# Mutations in a minibinder against ComFB

The target was late competence development protein ComFB from Burkholderiales.

Target sequence: MSSEFAGIRNYQERAVFDAVRTWRDHYPLISDDLLPDVACVALNRLPARYIRHEVDLVFYQSEKERLMAERLVASAVGFAFEFVQARTAMRARA

Starting binder sequence: MSFREFAESIARLFNNLAEDTGNPEYRRVYRKAARKIRKLGKRPISPEVQRKLSSLYEELKTIGPEEPIELAEWLVRFADEIAQ

Computed backbone of the complex, before any changes:
């Protein structure tokens, strides 16, 4: 695998993964093997910000921007759980 | 999951879409869809309920965004399977 692009990541990933882990017990109908699907749906609802180093973000982020980012992540994860639950229910009936 | 539970889940997704859209016309349409879906979900499946779900699906197809169309399609299919 080429390594010249290694380390590029969407900075939303850690917050989304943590939120998915925190809220999973609220959605008992979603098996653990679907949590990556939830994370993908949530990530795709958020504005992507690709970085290589976390300092590229933290240095320039105000507290107001940090609070808004947290609210956006929570909203995206809540939507994602609900969406995956509905999609799973549809697939189970097919 | 019952039809009522599924309809409630879909209605919550429409309300989330309404909150997220910056287009006030789409917001109004999604809020109205959420209310209609909740009301229909409280009713037993019947040809009238199926017709109203199909009408909502067709209406959303004329508006354009893909996510609401997919959600409405799921409702139509869910109701059709229960009716069998």
């Amino acid at each position: 695998m080429s390594s010249e692009f290694a380390g590029i990541r969407n900075y939303q990933e850690r917050a989304v993964f943590d939120a998915v882990r925190t809220w999973r017990d609220h959605y008992p109908l979603i098996s653990d093997d679907l949590l990556p699907d939830v994370a993908c749906v949530a990530l795709n609802r958020l504005p992507a910000r690709y970085i290589r180093h976390e300092v590229d973000l933290v240095f320039y982020q105000s507290e107001k921007e940090r609070l808004m980012a947290e609210r956006l992540v929570a909203s995206a994860v809540g939507f994602a759980f609900e969406f995956v639950q509905a999609r799973t229910a549809m697939r189970a009936r097919a | 999951m019952s039809f009522r539970e599924f309809a409630e889940s879909i209605a919550r997704l429409f309300n989330n879409l309404a909150e997220d859209t910056g287009n006030p016309e789409y917001r109004r349409v999604y809020r109205k869809a959420a209310r209609k879906i909740r009301k229909l979900g409280k009713r037993p499946i019947s040809p009238e309920v199926q017709r109203k779900l199909s009408s909502l699906y067709e209406e959303l197809k004329t508006i354009g965004p893909e996510e609401p169309i997919e959600l409405a399609e799921w409702l139509v299919r869910f109701a059709d399977e229960i009716a069998q």

All structures and binding outcomes here were predicted, with no experimental measurements behind them.

## L13F and F78Q

Predicted binding was greatly reduced by L13F with F78Q, so the starting design remained the incumbent. On binder helix 1, Leu13 had lain against target Phe79, Glu82 and Phe83; on helix 4, Phe78 had met target Met90 and Arg93. The variant could not be placed reliably, and the effects of enlarging one hydrophobic residue and making the other polar were inseparable.

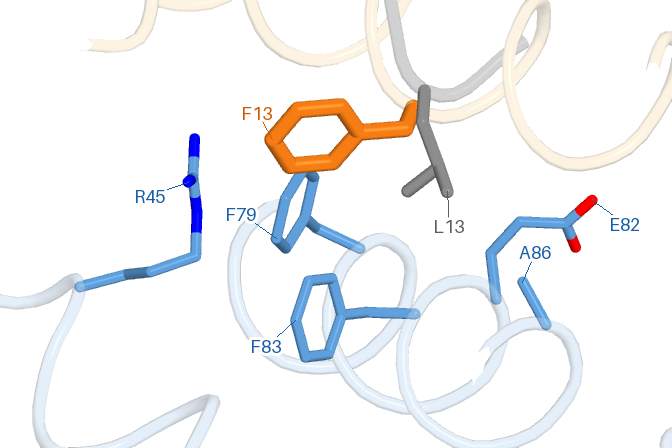
L13F overlaid on the earlier pose, with the old side chain gray, the new one orange and target residues, including Phe79, Glu82 and Phe83, blue. In every panel, a dashed line is a polar contact in that particular model; the text goes by what most predictions agree on, which may be fewer bonds.

## L13W

L13W alone made the modelled interaction much weaker. No dependable binding geometry emerged, suggesting that the space leucine filled beside target Phe79 and Phe83 could not accommodate a bulky indole ring.

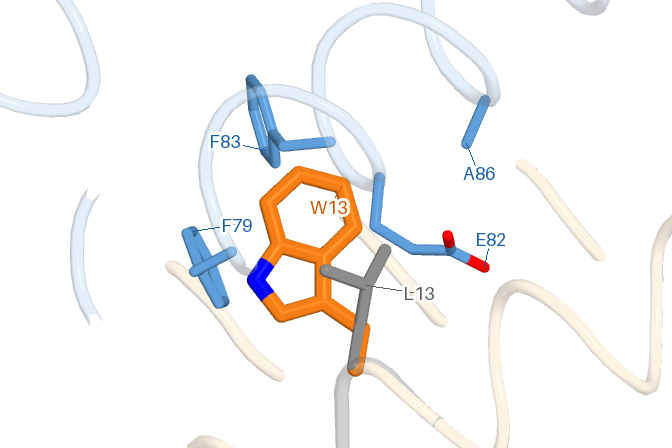
L13W overlaid on the earlier pose beside target Phe79, Glu82, Phe83 and Ala86.

## E70H and I82A

With E70H and I82A, predicted binding was essentially unchanged, and neither was kept. Binder Glu70 had only grazed target Phe83, and histidine found no stable partner. Binder residue 82 brushed target Arg93 as either isoleucine or alanine. Both positions appeared peripheral.

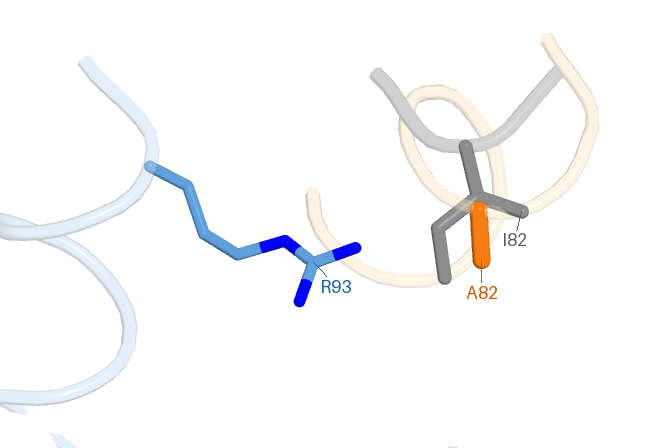
I82A near target Arg93.

## N16V and R77M

N16V with R77M left the modelled interaction about as strong, and the incumbent stood. Binder Val16 still contacted target Phe79, and binder Met77 still met target Met90. These contacts apparently needed neither the original amide nor the charge.

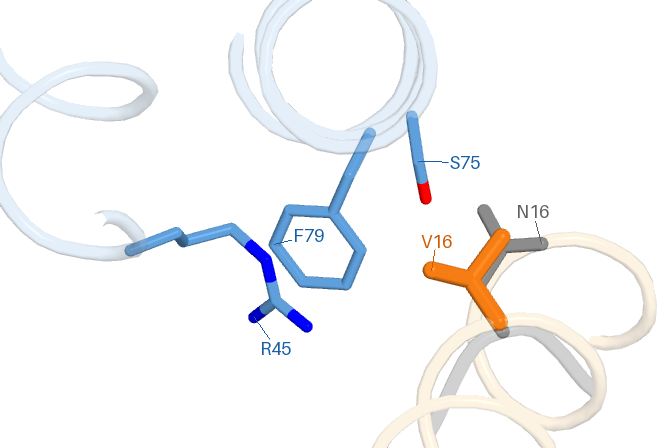
N16V with target Arg45, Ser75 and Phe79.

## D20P and F78E

The calculation strongly disfavored D20P with F78E and gave no reliable complex. Proline removed the carboxylate that had paired with target Arg45 and may have distorted helix 1. Glutamate put a charge where the binder's ring had covered target Met90. Either mutation could have been responsible.

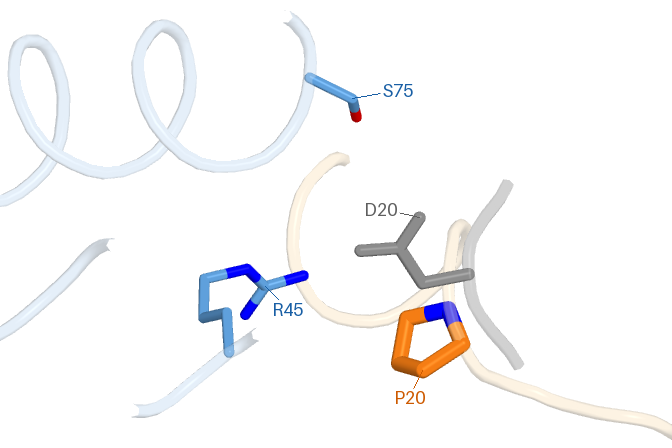
D20P overlaid on the earlier pose near target Arg45 and Ser75.

## F78Y

The modelled interface improved with F78Y, and this variant became the incumbent. Tyrosine preserved the packing against target Met90 and Arg93 and also reached Ala89. Its hydroxyl probably extended the contact surface while leaving the ring in place.

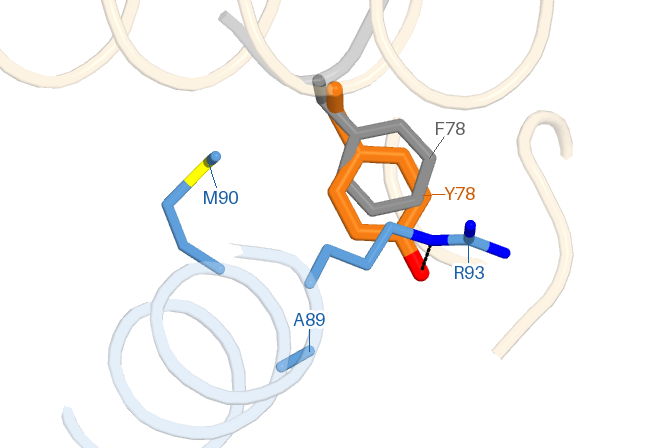
F78Y beside target Ala89, Met90 and Arg93.

## L71F

L71F sharply reduced predicted binding and was discarded. Leu71, on binder helix 4, had rested against target Phe83, whereas the variant had no trustworthy placement. Hydrophobicity was retained, so the larger, more rigid ring was the likely difficulty.

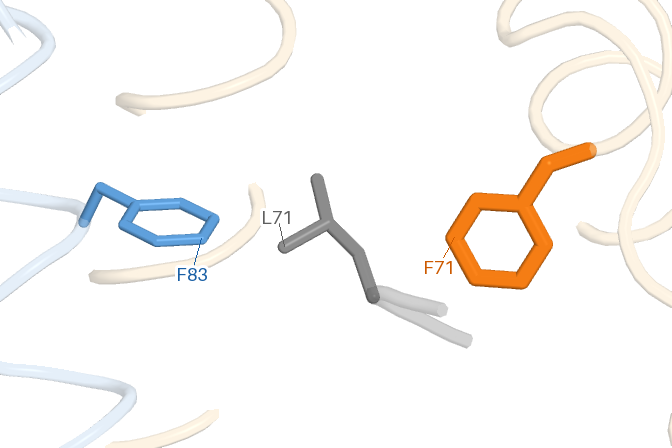
L71F overlaid on the earlier pose next to target Phe83.

## S9R and W74L

The modelled interface deteriorated severely under S9R and W74L. Binder Trp74 had spanned target Phe83, Ala86, Arg87 and Met90; leucine reached only the last two. Binder Arg9 replaced serine's hydrogen bond to target Glu82 with a salt bridge. Elsewhere, binder Glu70 gained a salt bridge to target Arg87, while binder Met1, Phe6 and Arg12 each lost some packing. Removing the broad indole plausibly outweighed the new ion pairs, although W74L was not tested alone.

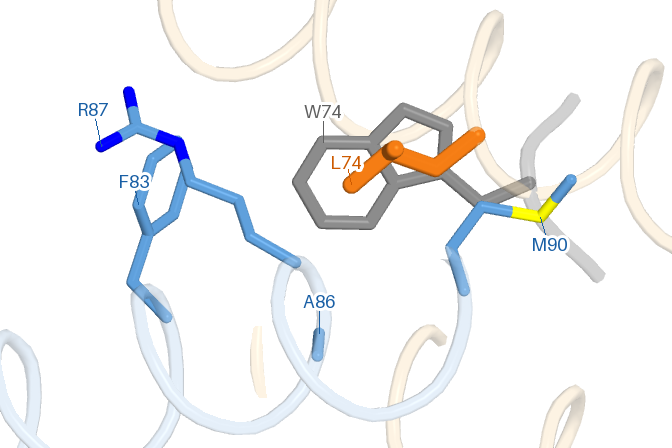
W74L with target Phe83, Ala86, Arg87 and Met90.

## L13I and Y78F

The modelled interaction became weaker with L13I and the reversion Y78F. Binder Ile13 kept leucine's partners, but Phe78 touched only target Arg93, losing Ala89 and Met90, and binder Ile82 lost its packing on that arginine. This agreed with the earlier preference for tyrosine, though isoleucine's β-branching may also have contributed.

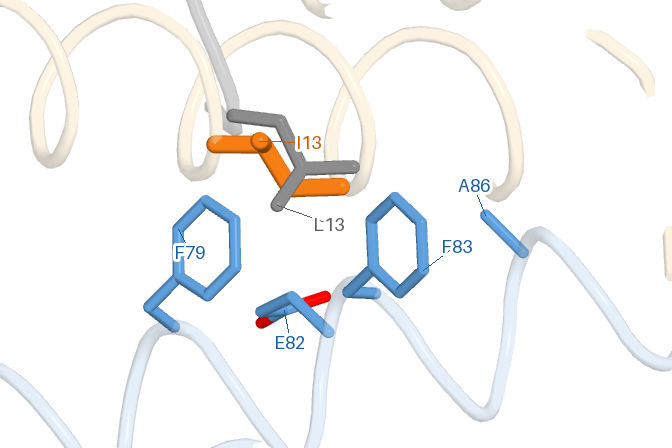
L13I among target Phe79, Glu82, Phe83 and Ala86.

## S9T and D20E

Predicted binding was improved by S9T with D20E, and both joined F78Y in the incumbent. Binder Ser9 had hydrogen-bonded to target Glu82; threonine instead bonded to target Gln85 and packed against Glu82 and Ala86. Binder Glu20 maintained the salt bridge to target Arg45, while binder Glu81 lost its packing on target Arg93. Threonine's extra methyl group offered a plausible explanation, but glutamate's longer reach could also have helped.

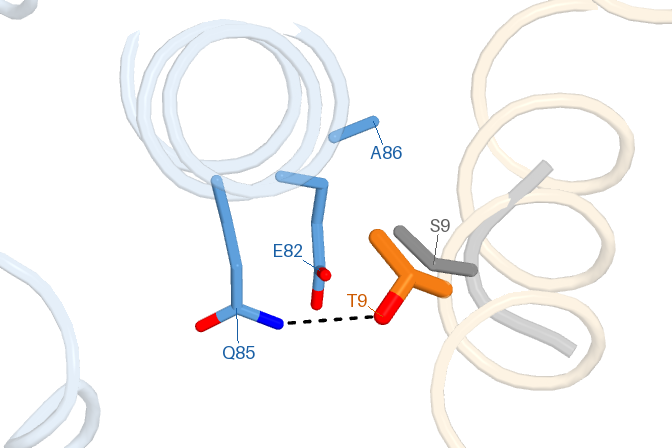
S9T beside target Glu82, Gln85 and Ala86.

## F6D

F6D was heavily disfavored by the calculation. Phe6, on binder helix 1, had covered target Ala86, Ala89 and Met90, and no convincing bound arrangement remained without it. A short, charged aspartate was presumably unable to cover this nonpolar patch and costly to bury against it.

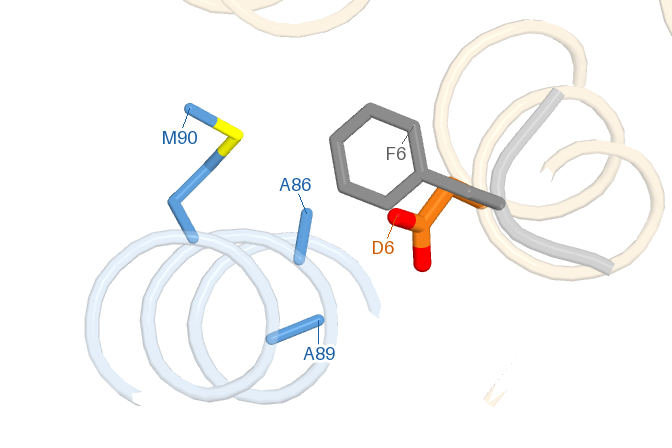
F6D overlaid on the earlier pose with target Ala86, Ala89 and Met90.

## Y78Q

Y78Q reduced predicted binding, so tyrosine stayed. Glutamine still contacted target Met90 and Arg93, even hydrogen-bonding to the latter, but missed Ala89. Binder Met1 and Thr9 also lost contact with target Ala89 and Ala86, respectively. The added hydrogen bond apparently did not make up for the aromatic surface.

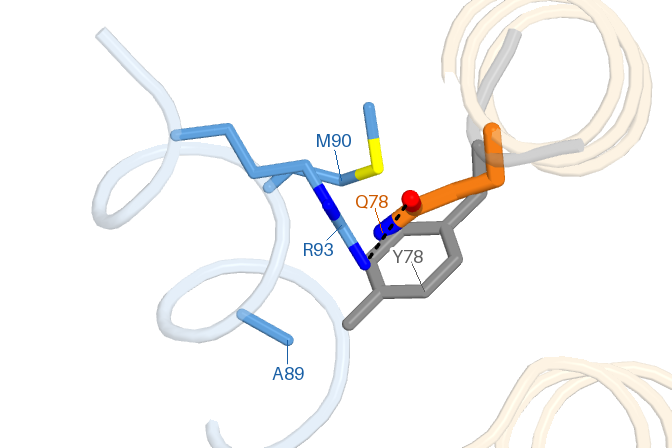
Y78Q near target Ala89, Met90 and Arg93.

## R12H and I82Y

Together, R12H and I82Y weakened the modelled interaction. Binder His12 still packed against target Glu82, but a hydrogen bond replaced arginine's salt bridge, and nearby binder Thr9 lost target Gln85 and Ala86. Binder Tyr82 and Glu81 gained packing on target Arg93. The losses along helix 1 may have outweighed these gains, though neither mutation was isolated.

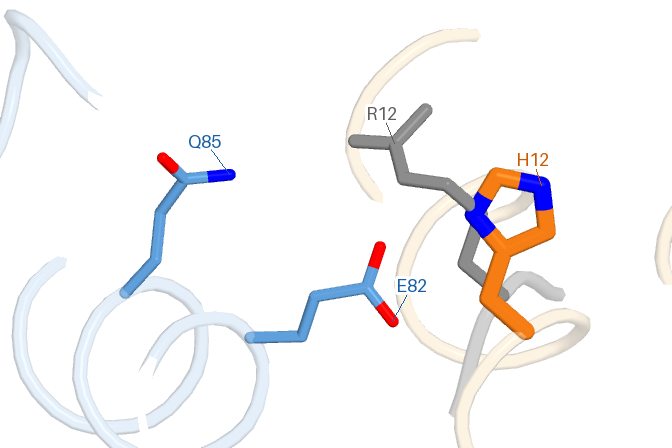
R12H with target Glu82 and Gln85.

## N16F

The modelled interaction grew stronger with N16F, which was carried forward. Binder Asn16 had contacted only target Phe79; phenylalanine also lay over Ser75 and Gly78, although binder Met1 lost target Ala89. The small serine and glycine probably left room for a ring to lie against the target helix, covering surface that valine had not reached in the earlier variant.

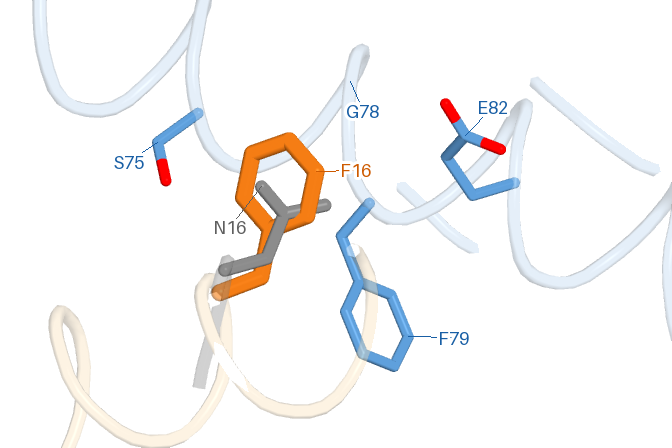
N16F beside target Ser75, Gly78, Phe79 and Glu82.

## E81P

E81P made no appreciable difference to predicted binding and was not adopted. Binder Glu81 had only skimmed target Arg93, and proline made no lasting contact. Binder Tyr78 lost target Met90 but gained a backbone hydrogen bond to Arg93, and binder Met1 regained target Ala89. Proline was perhaps tolerated because little helix remained so near the C-terminus.

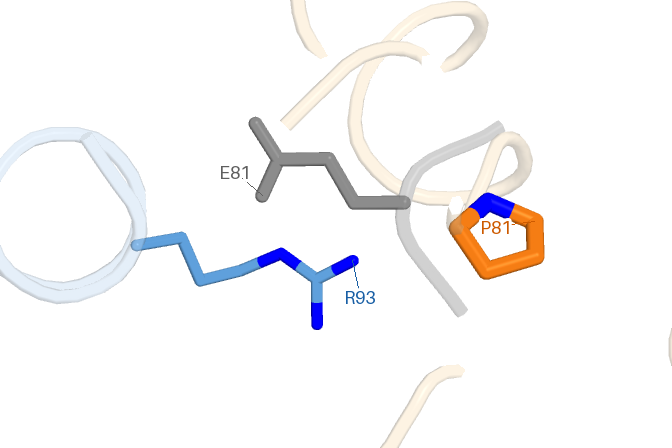
E81P near target Arg93.

## E20Y

With E20Y, the modelled interface deteriorated drastically, and the incumbent was retained. Binder Glu20 had formed a salt bridge with target Arg45, which neutral tyrosine could not supply, and the variant lacked a credible bound position. Lost charge pairing was a likely cause, possibly compounded by the ring's bulk.

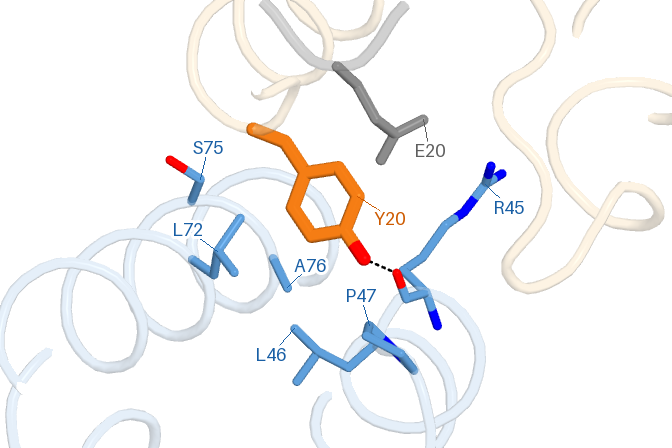
E20Y overlaid on the earlier pose among target residues including Arg45, Leu72 and Ser75.

## The final design and the target's preferences

The best design carried S9T, N16F, D20E and F78Y. Its predicted binding was greatly improved over the start, and its interface was modelled with confidence.

Final binder sequence: MSFREFAETIARLFNFLAEETGNPEYRRVYRKAARKIRKLGKRPISPEVQRKLSSLYEELKTIGPEEPIELAEWLVRYADEIAQ

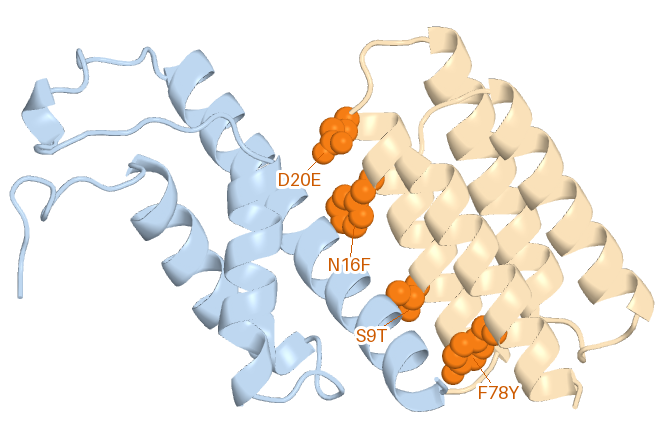
The final complex, with the target pale blue, the binder pale orange and side chains that differed from the start as orange spheres.

The predictions favored a closely fitted hydrophobic surface along the target's helical stretch from Ser75 to Arg93. Binder aromatics supplied much of it: Phe16 over target Ser75, Gly78 and Phe79; Phe6 and Trp74 around target Ala86 and Met90; and Tyr78, preferred to phenylalanine or glutamine, against target Ala89, Met90 and Arg93. Near target Phe83, leucine was favored over aromatic rings at binder positions 13 and 71, even though Leu71 was not among the final contacts.

Around this core, the favored designs paired binder Glu20 and Glu67 with target Arg45, and binder Arg12 with target Glu82. At binder position 9, a compact threonine combined packing with a hydrogen bond to target Gln85. Mutations at binder positions 70, 77 and 81 appeared to matter little.

Single mutations in the calculation argued against extra bulk at binder positions 13 and 71, aspartate at 6, loss of the ring at 78 and tyrosine in place of the acid at 20. Shrinking binder Trp74 and replacing Arg12 also looked unfavorable, although that evidence came only from paired mutations.